# Mutational analysis of a nanobody against a Borreliaceae cytosolic protein

The target was a cytosolic protein from Borreliaceae, possibly a single domain of it.

Target sequence: MRQEKTSKMPFNKVVDRRLKVFWVIQKLQHNYFKNKKKYSLKNVVMMVNSILEKKGFKTVTKRTIQSDIKNFEEIGLLKTNFNPLGKNNGSFTYYIINKTLEKIANKAISKTYFIQKKKT

Starting nanobody, numbered sequentially: QVQLQESGGGLVQPGGSLRLSCAASGSSFSDYILGWYRQPPGKQREWVATIDDDELPAYADSVKGRFAISRDNAKNTVYLQMNDLKPEDTAVYYCNAFNLQPNSWGQGTQVTVSS

Co-folded model of the target and the binder:
């Protein structure tokens, strides 16, 4: 019985995780923009780990996700914005995605998933 | 891992031009997405331009129309042609991969735009 394999490229666990982290941030930021639903790093970590578990991967620490986000900042893909909520009301953190670089990142993601999906 | 070395910086008058080079070592250069970044004096490093593996360029708004990124896969080199230079373009310029792995930054190449 021959198994169907769709991947021709070496699997890289770190790259794969970072694509999931970026996708989660895109979803959370979209919901913040459209529905004013604030989010935190805790939400990013929980959503990424939920996806990892469903895909059969081990979960990762908050520190690992923070390192992924740091990489995105270094390459200019996003920046962290602190938005004070007024005097004595604390603040919240959100991410500003570079829309120009987002197009390049989305193209790279699409190439990866297209290869993985082409058997259907 | 790809190793990258910047060159071509210098002193130039406003309105002048300069071409930066980013030489890469290693195989599979044509598969990399590469970018230029700059750090103005006293400021954080900022993205300038990126060229993907299909040679599709992208530019920060501040340089669009004045800078042109290109690549020569036969020479394993990325270029940044900088035209109509302004004093605010003064910075250390860095080349780095736009990838999803930890990056290390080189020494960069100084560009100074001054009369």
């Amino acid at each position: 019985m021959r198994q169907e394999k769709t991947s021709k490229m070496p699997f890289n666990k770190v790259v794969d995780r970072r694509l999931k982290v970026f996708w989660v941030i895109q979803k959370l930021q979209h919901n913040y923009f459209k529905n004013k639903k604030k989010y935190s790093l805790k939400n990013v970590v929980m959503m990424v780990n939920s996806i990892l578990e469903k895909k059969g991967f081990k979960t990762v620490t908050k520190r690992t996700i923070q390192s992924d986000i740091k990489n995105f900042e270094e390459i200019g893909l996003l920046k962290t914005n602190f938005n004070p909520l007024g005097k004595n009301n604390g603040s919240f953190t959100y991410y500003i995605i570079n829309k120009t670089l987002e197009k390049i990142a989305n193209k790279a993601i699409s190439k990866t998933y297209f290869i993985q999906k082409k058997k259907t | 891992q790809v190793q990258l070395q910047e060159s071509g910086g210098g002193l130039v008058q406003p309105g002048g031009s300069l071409r930066l080079s980013c030489a890469a070592s290693g195989s599979s250069f044509s598969d990399y997405i590469l970018g230029w970044y700059r750090q103005p004096p006293g400021k954080q490093r900022e993205w300038v331009a990126t060229i993907d593996d299909d040679e599709l360029p992208a530019y920060a708004d501040s340089v669009k129309g004045r800078f042109a990124i290109s690549r020569d896969n036969a020479k394993n080199t990325v270029y940044l042609q900088m035209n109509d230079l302004k004093p605010e373009d003064t910075a250390v310029y860095y080349c780095n991969a736009f990838n999803l792995q930890p990056n290390s930054w080189g020494q960069g190449t100084q560009v100074t735009v001054s009369s």

All structures and binding changes described here were computational predictions, not experimental observations.

## Trial 1

The starting nanobody, the first template, received D52E and L100P. In CDR2, D52 had formed a salt bridge with target K107. In CDR3, L100 had contacted target V15, R18, L19 and F72, its backbone hydrogen-bonding to R18.

The variant was far inferior by the score and could not be placed reliably. Proline may have distorted the loop, or glutamate misplaced the charge.

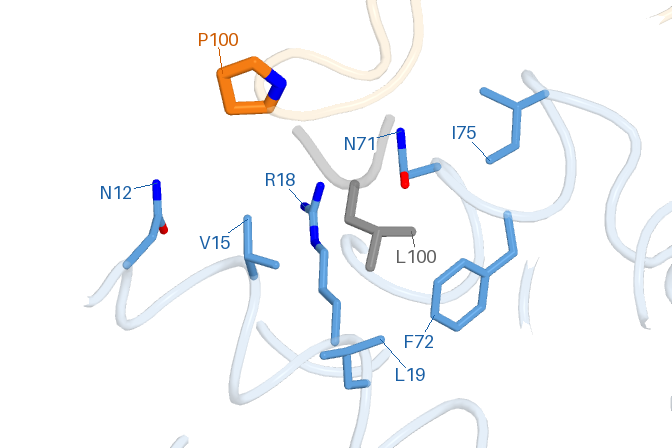
L100P near target V15, R18 and L19, overlaid on the earlier pose (old side chain gray, new orange, target blue). Each close-up shows one of several predicted models, with close polar atoms joined by dashes; the description keeps to bonds found in a majority of the models.

## Trial 2

T50K, F98I and P102T were combined. T50 had touched target L101 and I104, F98 had lain against these plus I75 and L77, and P102 had grazed target R18 and N71.

A much weaker binder was predicted, with no dependable pose. Introducing charge and removing an aromatic ring may both have disturbed this hydrophobic patch.

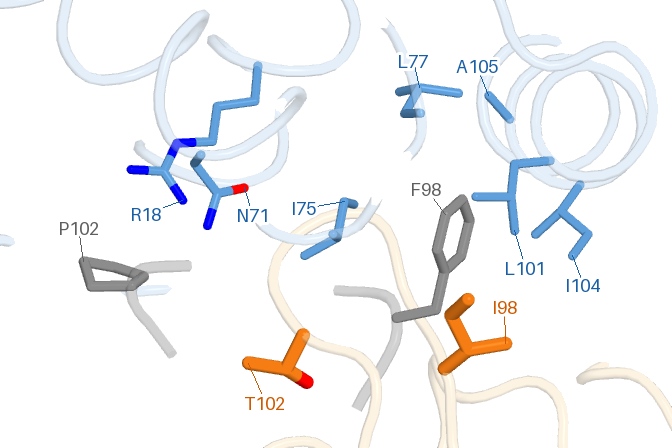
F98I and P102T with target R18, N71, I75 and L77.

## Trial 3

A58V enlarged a CDR2 residue that had scarcely reached target T100 and I104.

This design was superior by the score and became the template. Valine packed against both residues, probably filling spare space, and nanobody D52 and L56 also met I104. Some CDR3 contacts were lost, including those of F98 with target L101 and I104.

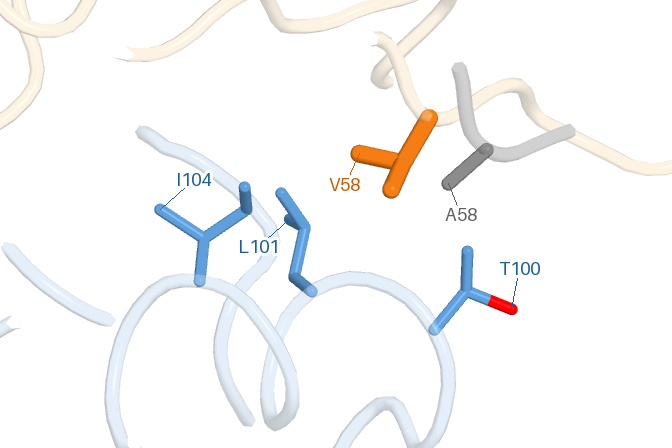
A58V beside target T100, L101 and I104.

## Trial 4

The mutations were D54L, V58W and F98W. D54 had paired with target K107 and K111, V58 had contacted target T100 and I104, and F98 had touched target I75, L77 and A105.

The combination was expected to bind far more weakly. Both tryptophans still packed against the target, but L54 made no lasting contact. The lost salt bridges were a plausible cause, although no mutation was isolated.

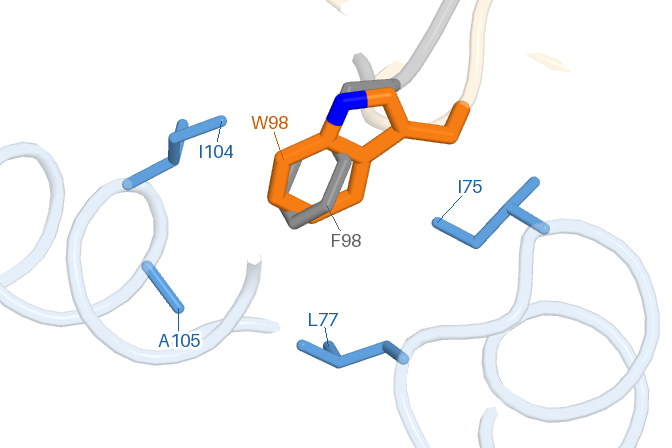
F98W among target I75, L77, I104 and A105.

## Trial 5

D52H, V58F and Y59E all altered CDR2. D52 had engaged target I104 and K107, V58 had rested on target T100 and I104, and Y59 had brushed T100.

By the score the result was greatly inferior, and its placement was uncertain. Charge loss at 52 or crowding at 58 could have contributed.

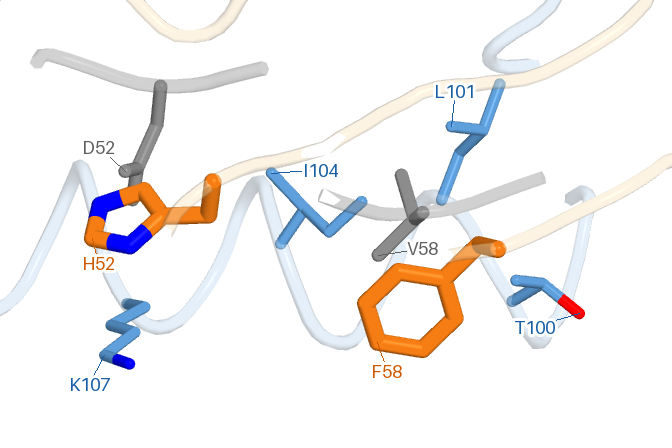
V58F and D52H with target T100, I104 and K107.

## Trial 6

D52L replaced the aspartate that touched target I104 and paired with K107.

This mutation alone made the expected binding much weaker. Leucine packed against K107 but could not complement its charge, and nanobody D54 also lost its salt bridges. D52 thus appeared to organise the surrounding charge network.

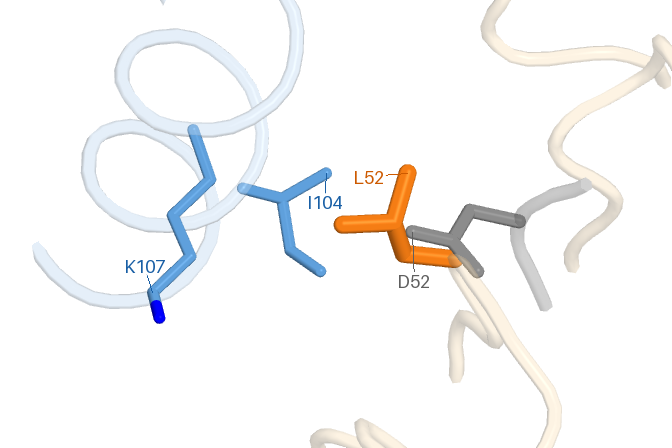
D52L beside target I104 and K107.

## Trial 7

In CDR1, D31T changed a residue resting on target P10.

The score was essentially unchanged, so the template was retained. Threonine kept the contact, suggesting that it did not depend on charge.

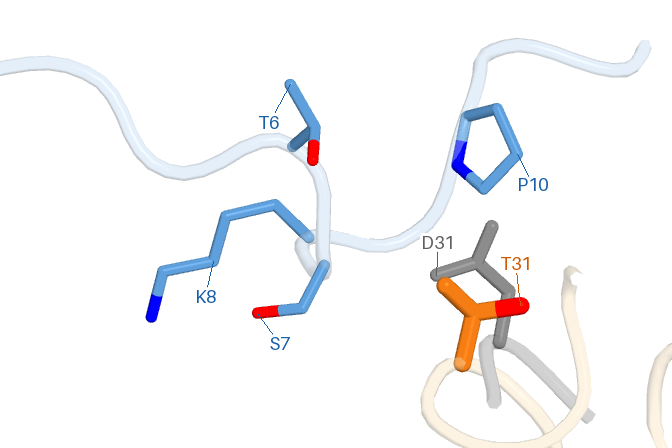
D31T near target S7, K8 and P10.

## Trial 8

D52Q and F98E altered, respectively, the partner of target I104 and K107 and the ring against target I75, L77 and A105.

The variant proved far inferior by the score, and no credible pose emerged. Neutralising a salt bridge and placing a carboxylate among hydrophobic residues were both probably costly.

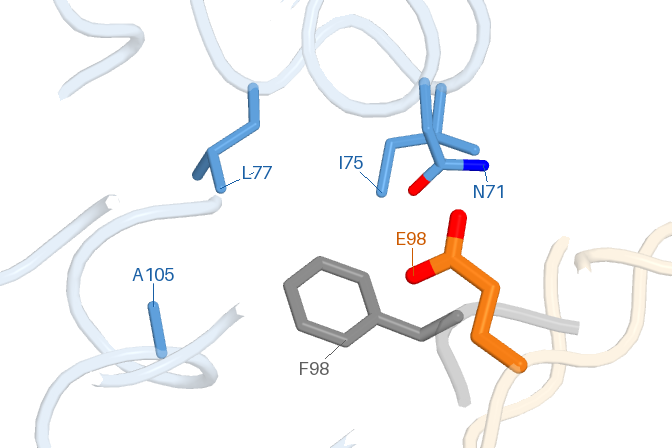
F98E near target I75, L77 and A105, overlaid on the earlier pose.

## Trial 9

D31N substituted an amide for the carboxylate beside target P10.

Predicted binding stayed about level, and the mutation was not kept. Asparagine touched target M9 instead, apparently exchanging one modest loop contact for another.

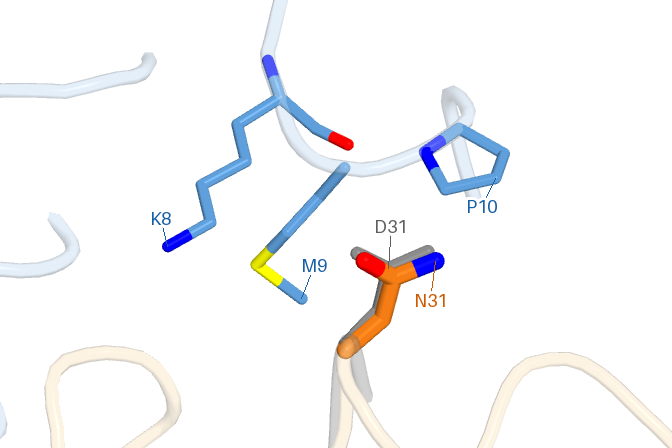
D31N near target K8, M9 and P10.

## Trial 10

D53L, L56I and V58I were introduced into CDR2. D53 had paired with target K111, L56 had touched target I104, and V58 had contacted target T100 and I104.

The design was expected to be a much weaker binder. I58 preserved its contacts, but L53 merely packed against K111 and I56 disengaged. The missing salt bridge and poorer coverage of I104 may both have mattered.

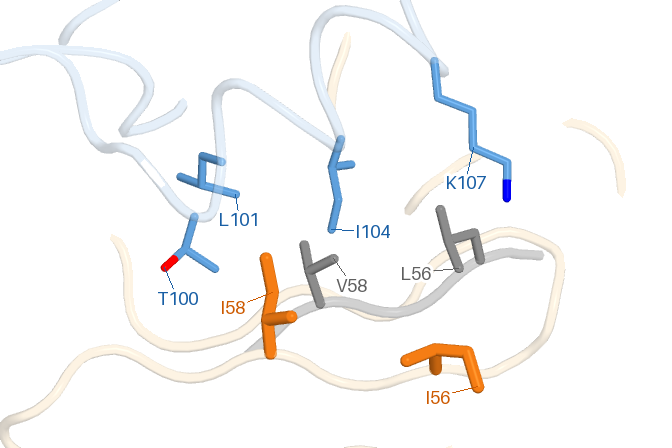
V58I and L56I with target T100, I104 and K107.

## Trial 11

D54N neutralised the aspartate bridging target K107 and K111.

The variant was inferior by the score. Asparagine held no stable contact, and nanobody D52 and L56 lost target I104. Because the two side chains are similar in size, charge was the likely requirement.

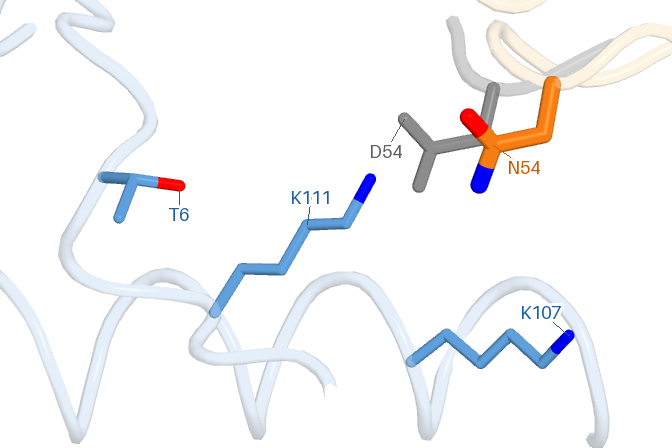
D54N with target K107 and K111.

## Trial 12

V58N placed a polar side chain where valine had met target T100 and I104.

A weaker binder was predicted. Asparagine reached the same residues, but its amide probably suited the largely nonpolar surface less well. Nanobody T50, D52 and D54 also lost packing contacts.

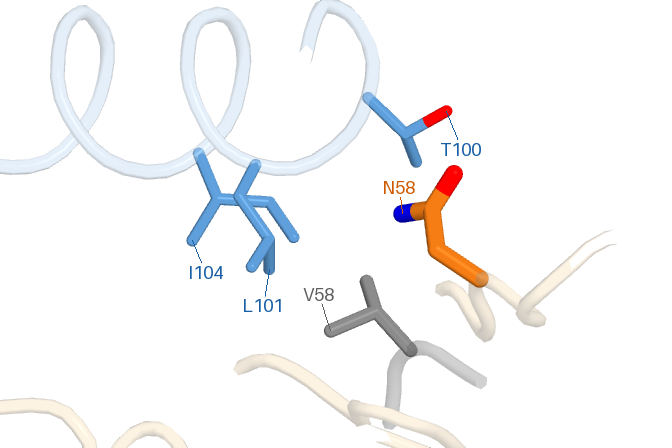
V58N beside target T100, L101 and I104.

## Trial 13

D52G removed the side chain that engaged target I104 and K107.

Expected binding became far weaker. Glycine made no persistent contact, the pose shifted, and nanobody D54 lost its salt bridge to target K111. This again suggested an anchoring role for D52.

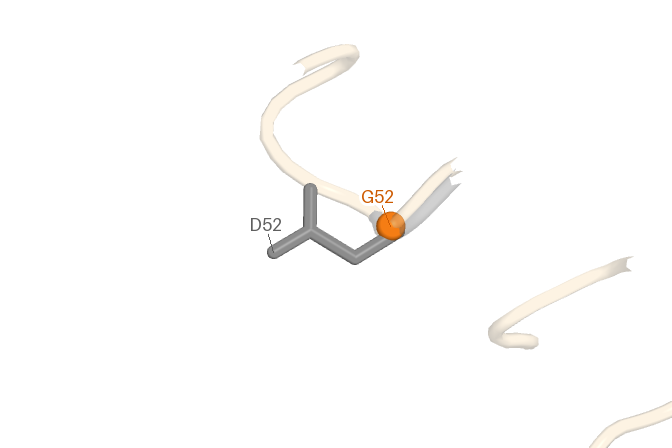
D52G with the old binder overlaid on the new pose, and no target residue near enough to draw.

## Trial 14

P57I was paired with F98W. P57 had made no stable target contact, whereas F98 had touched target I75, L77 and A105.

Superior by the score, this variant became the template. W98 kept those contacts and added target L101 and I104, while I57 remained unengaged. The larger ring probably filled the hydrophobic patch better, though an indirect effect of removing proline could not be excluded.

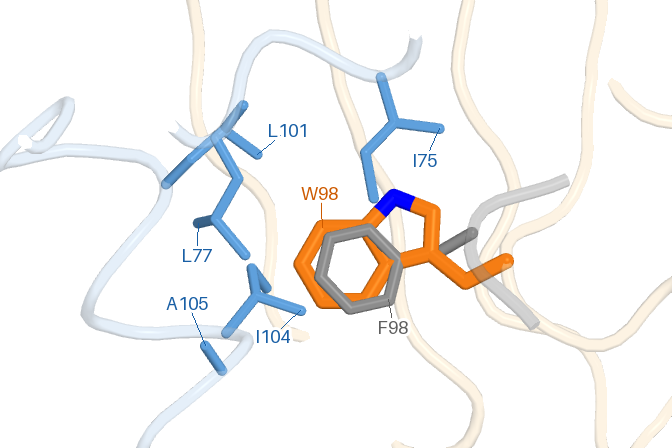
F98W among target I75, L77, L101, I104 and A105.

## Trial 15

S30A changed a CDR1 residue with no consistent target contact.

The score hardly moved, and the template stood. Alanine likewise stayed clear of the target, which probably explained the indifference.

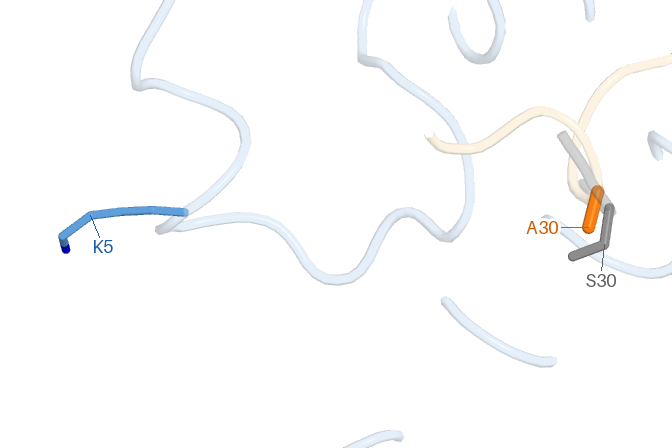
S30A near target K5.

## Trial 16

L56E accompanied the reversion W98F. L56 had touched target I104, and W98 had spanned target I75, L77, L101, I104 and A105.

The pair was expected to give a weaker binder. E56 retained I104 and gained a salt bridge to target K107, while F98 gained target L19 but lost L101 and I104. The smaller ring may have cost more than the new ion pair supplied.

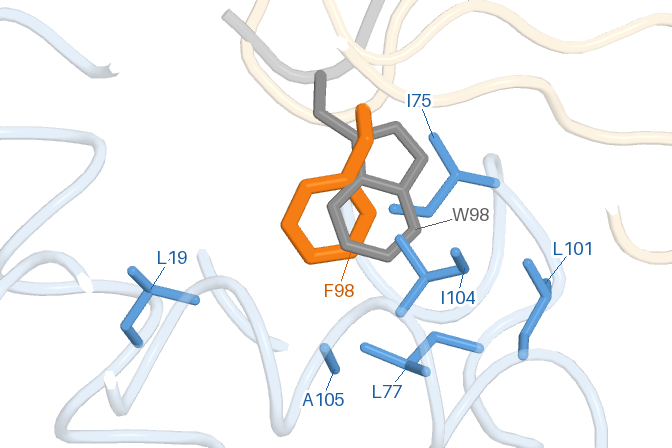
W98F among target L19, I75, L77, L101 and I104.

## Trial 17

D31Y, D53E and Q101Y spanned all three CDRs. D31 had only grazed target P10, D53 had paired with target K111, and Q101 had touched target V14.

The variant was expected to be a stronger binder and was adopted. Y31 lay along target S7, K8 and M9, and nanobody Y32 also reached M9. E53 kept the salt bridge, and Y101 contacted target V14 and R18. Broader aromatic packing plausibly helped, but the individual contributions were unresolved.

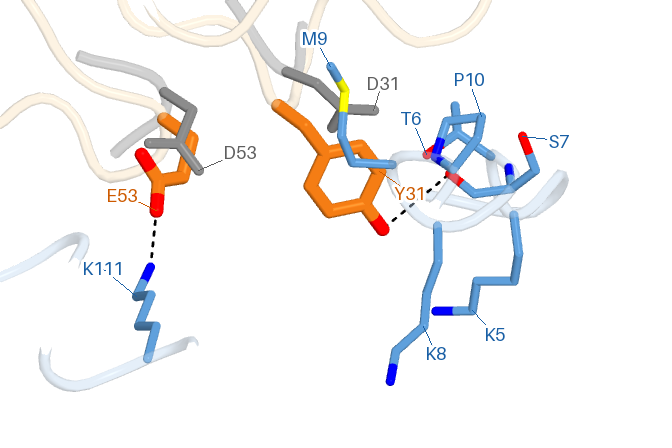
D31Y and D53E with target S7, K8, M9 and K111.

## The final design and the target's preferences

The best design came from trial 17 and carried D31Y, D53E, P57I, A58V, F98W and Q101Y. It was far superior to the start by the score, and its interface was predicted with confidence.

Final sequence: QVQLQESGGGLVQPGGSLRLSCAASGSSFSYYILGWYRQPPGKQREWVATIDEDELIVYADSVKGRFAISRDNAKNTVYLQMNDLKPEDTAVYYCNAWNLYPNSWGQGTQVTVSS

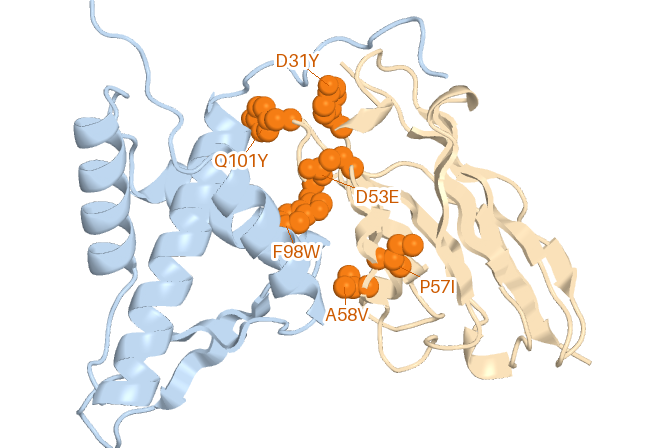
The final complex, with the target pale blue, the nanobody pale orange and mutated side chains as orange spheres.

The predictions favored acidic CDR2 residues facing the target's helical lysines: aspartate at nanobody positions 52 and 54 for K107 and K111, and aspartate or glutamate at 53 for K111. The target's hydrophobic patch around I75, L77 and I104 was best served by tryptophan at 98, with valine at 58 against target T100 and I104. Nanobody I33, T50 and L56 also covered I104, while framework Y37, W47 and W105 contacted target I75, L101 and E74, respectively.

At the edge, tyrosines at nanobody 31 and 101 were favored, though tested only together with D53E. The clearest mutations to avoid were those removing the charge at 52 or 54 or making 58 polar. Larger residues at 58, charges at 50 or 98, and proline at 100 were also suspect, but appeared only in combinations.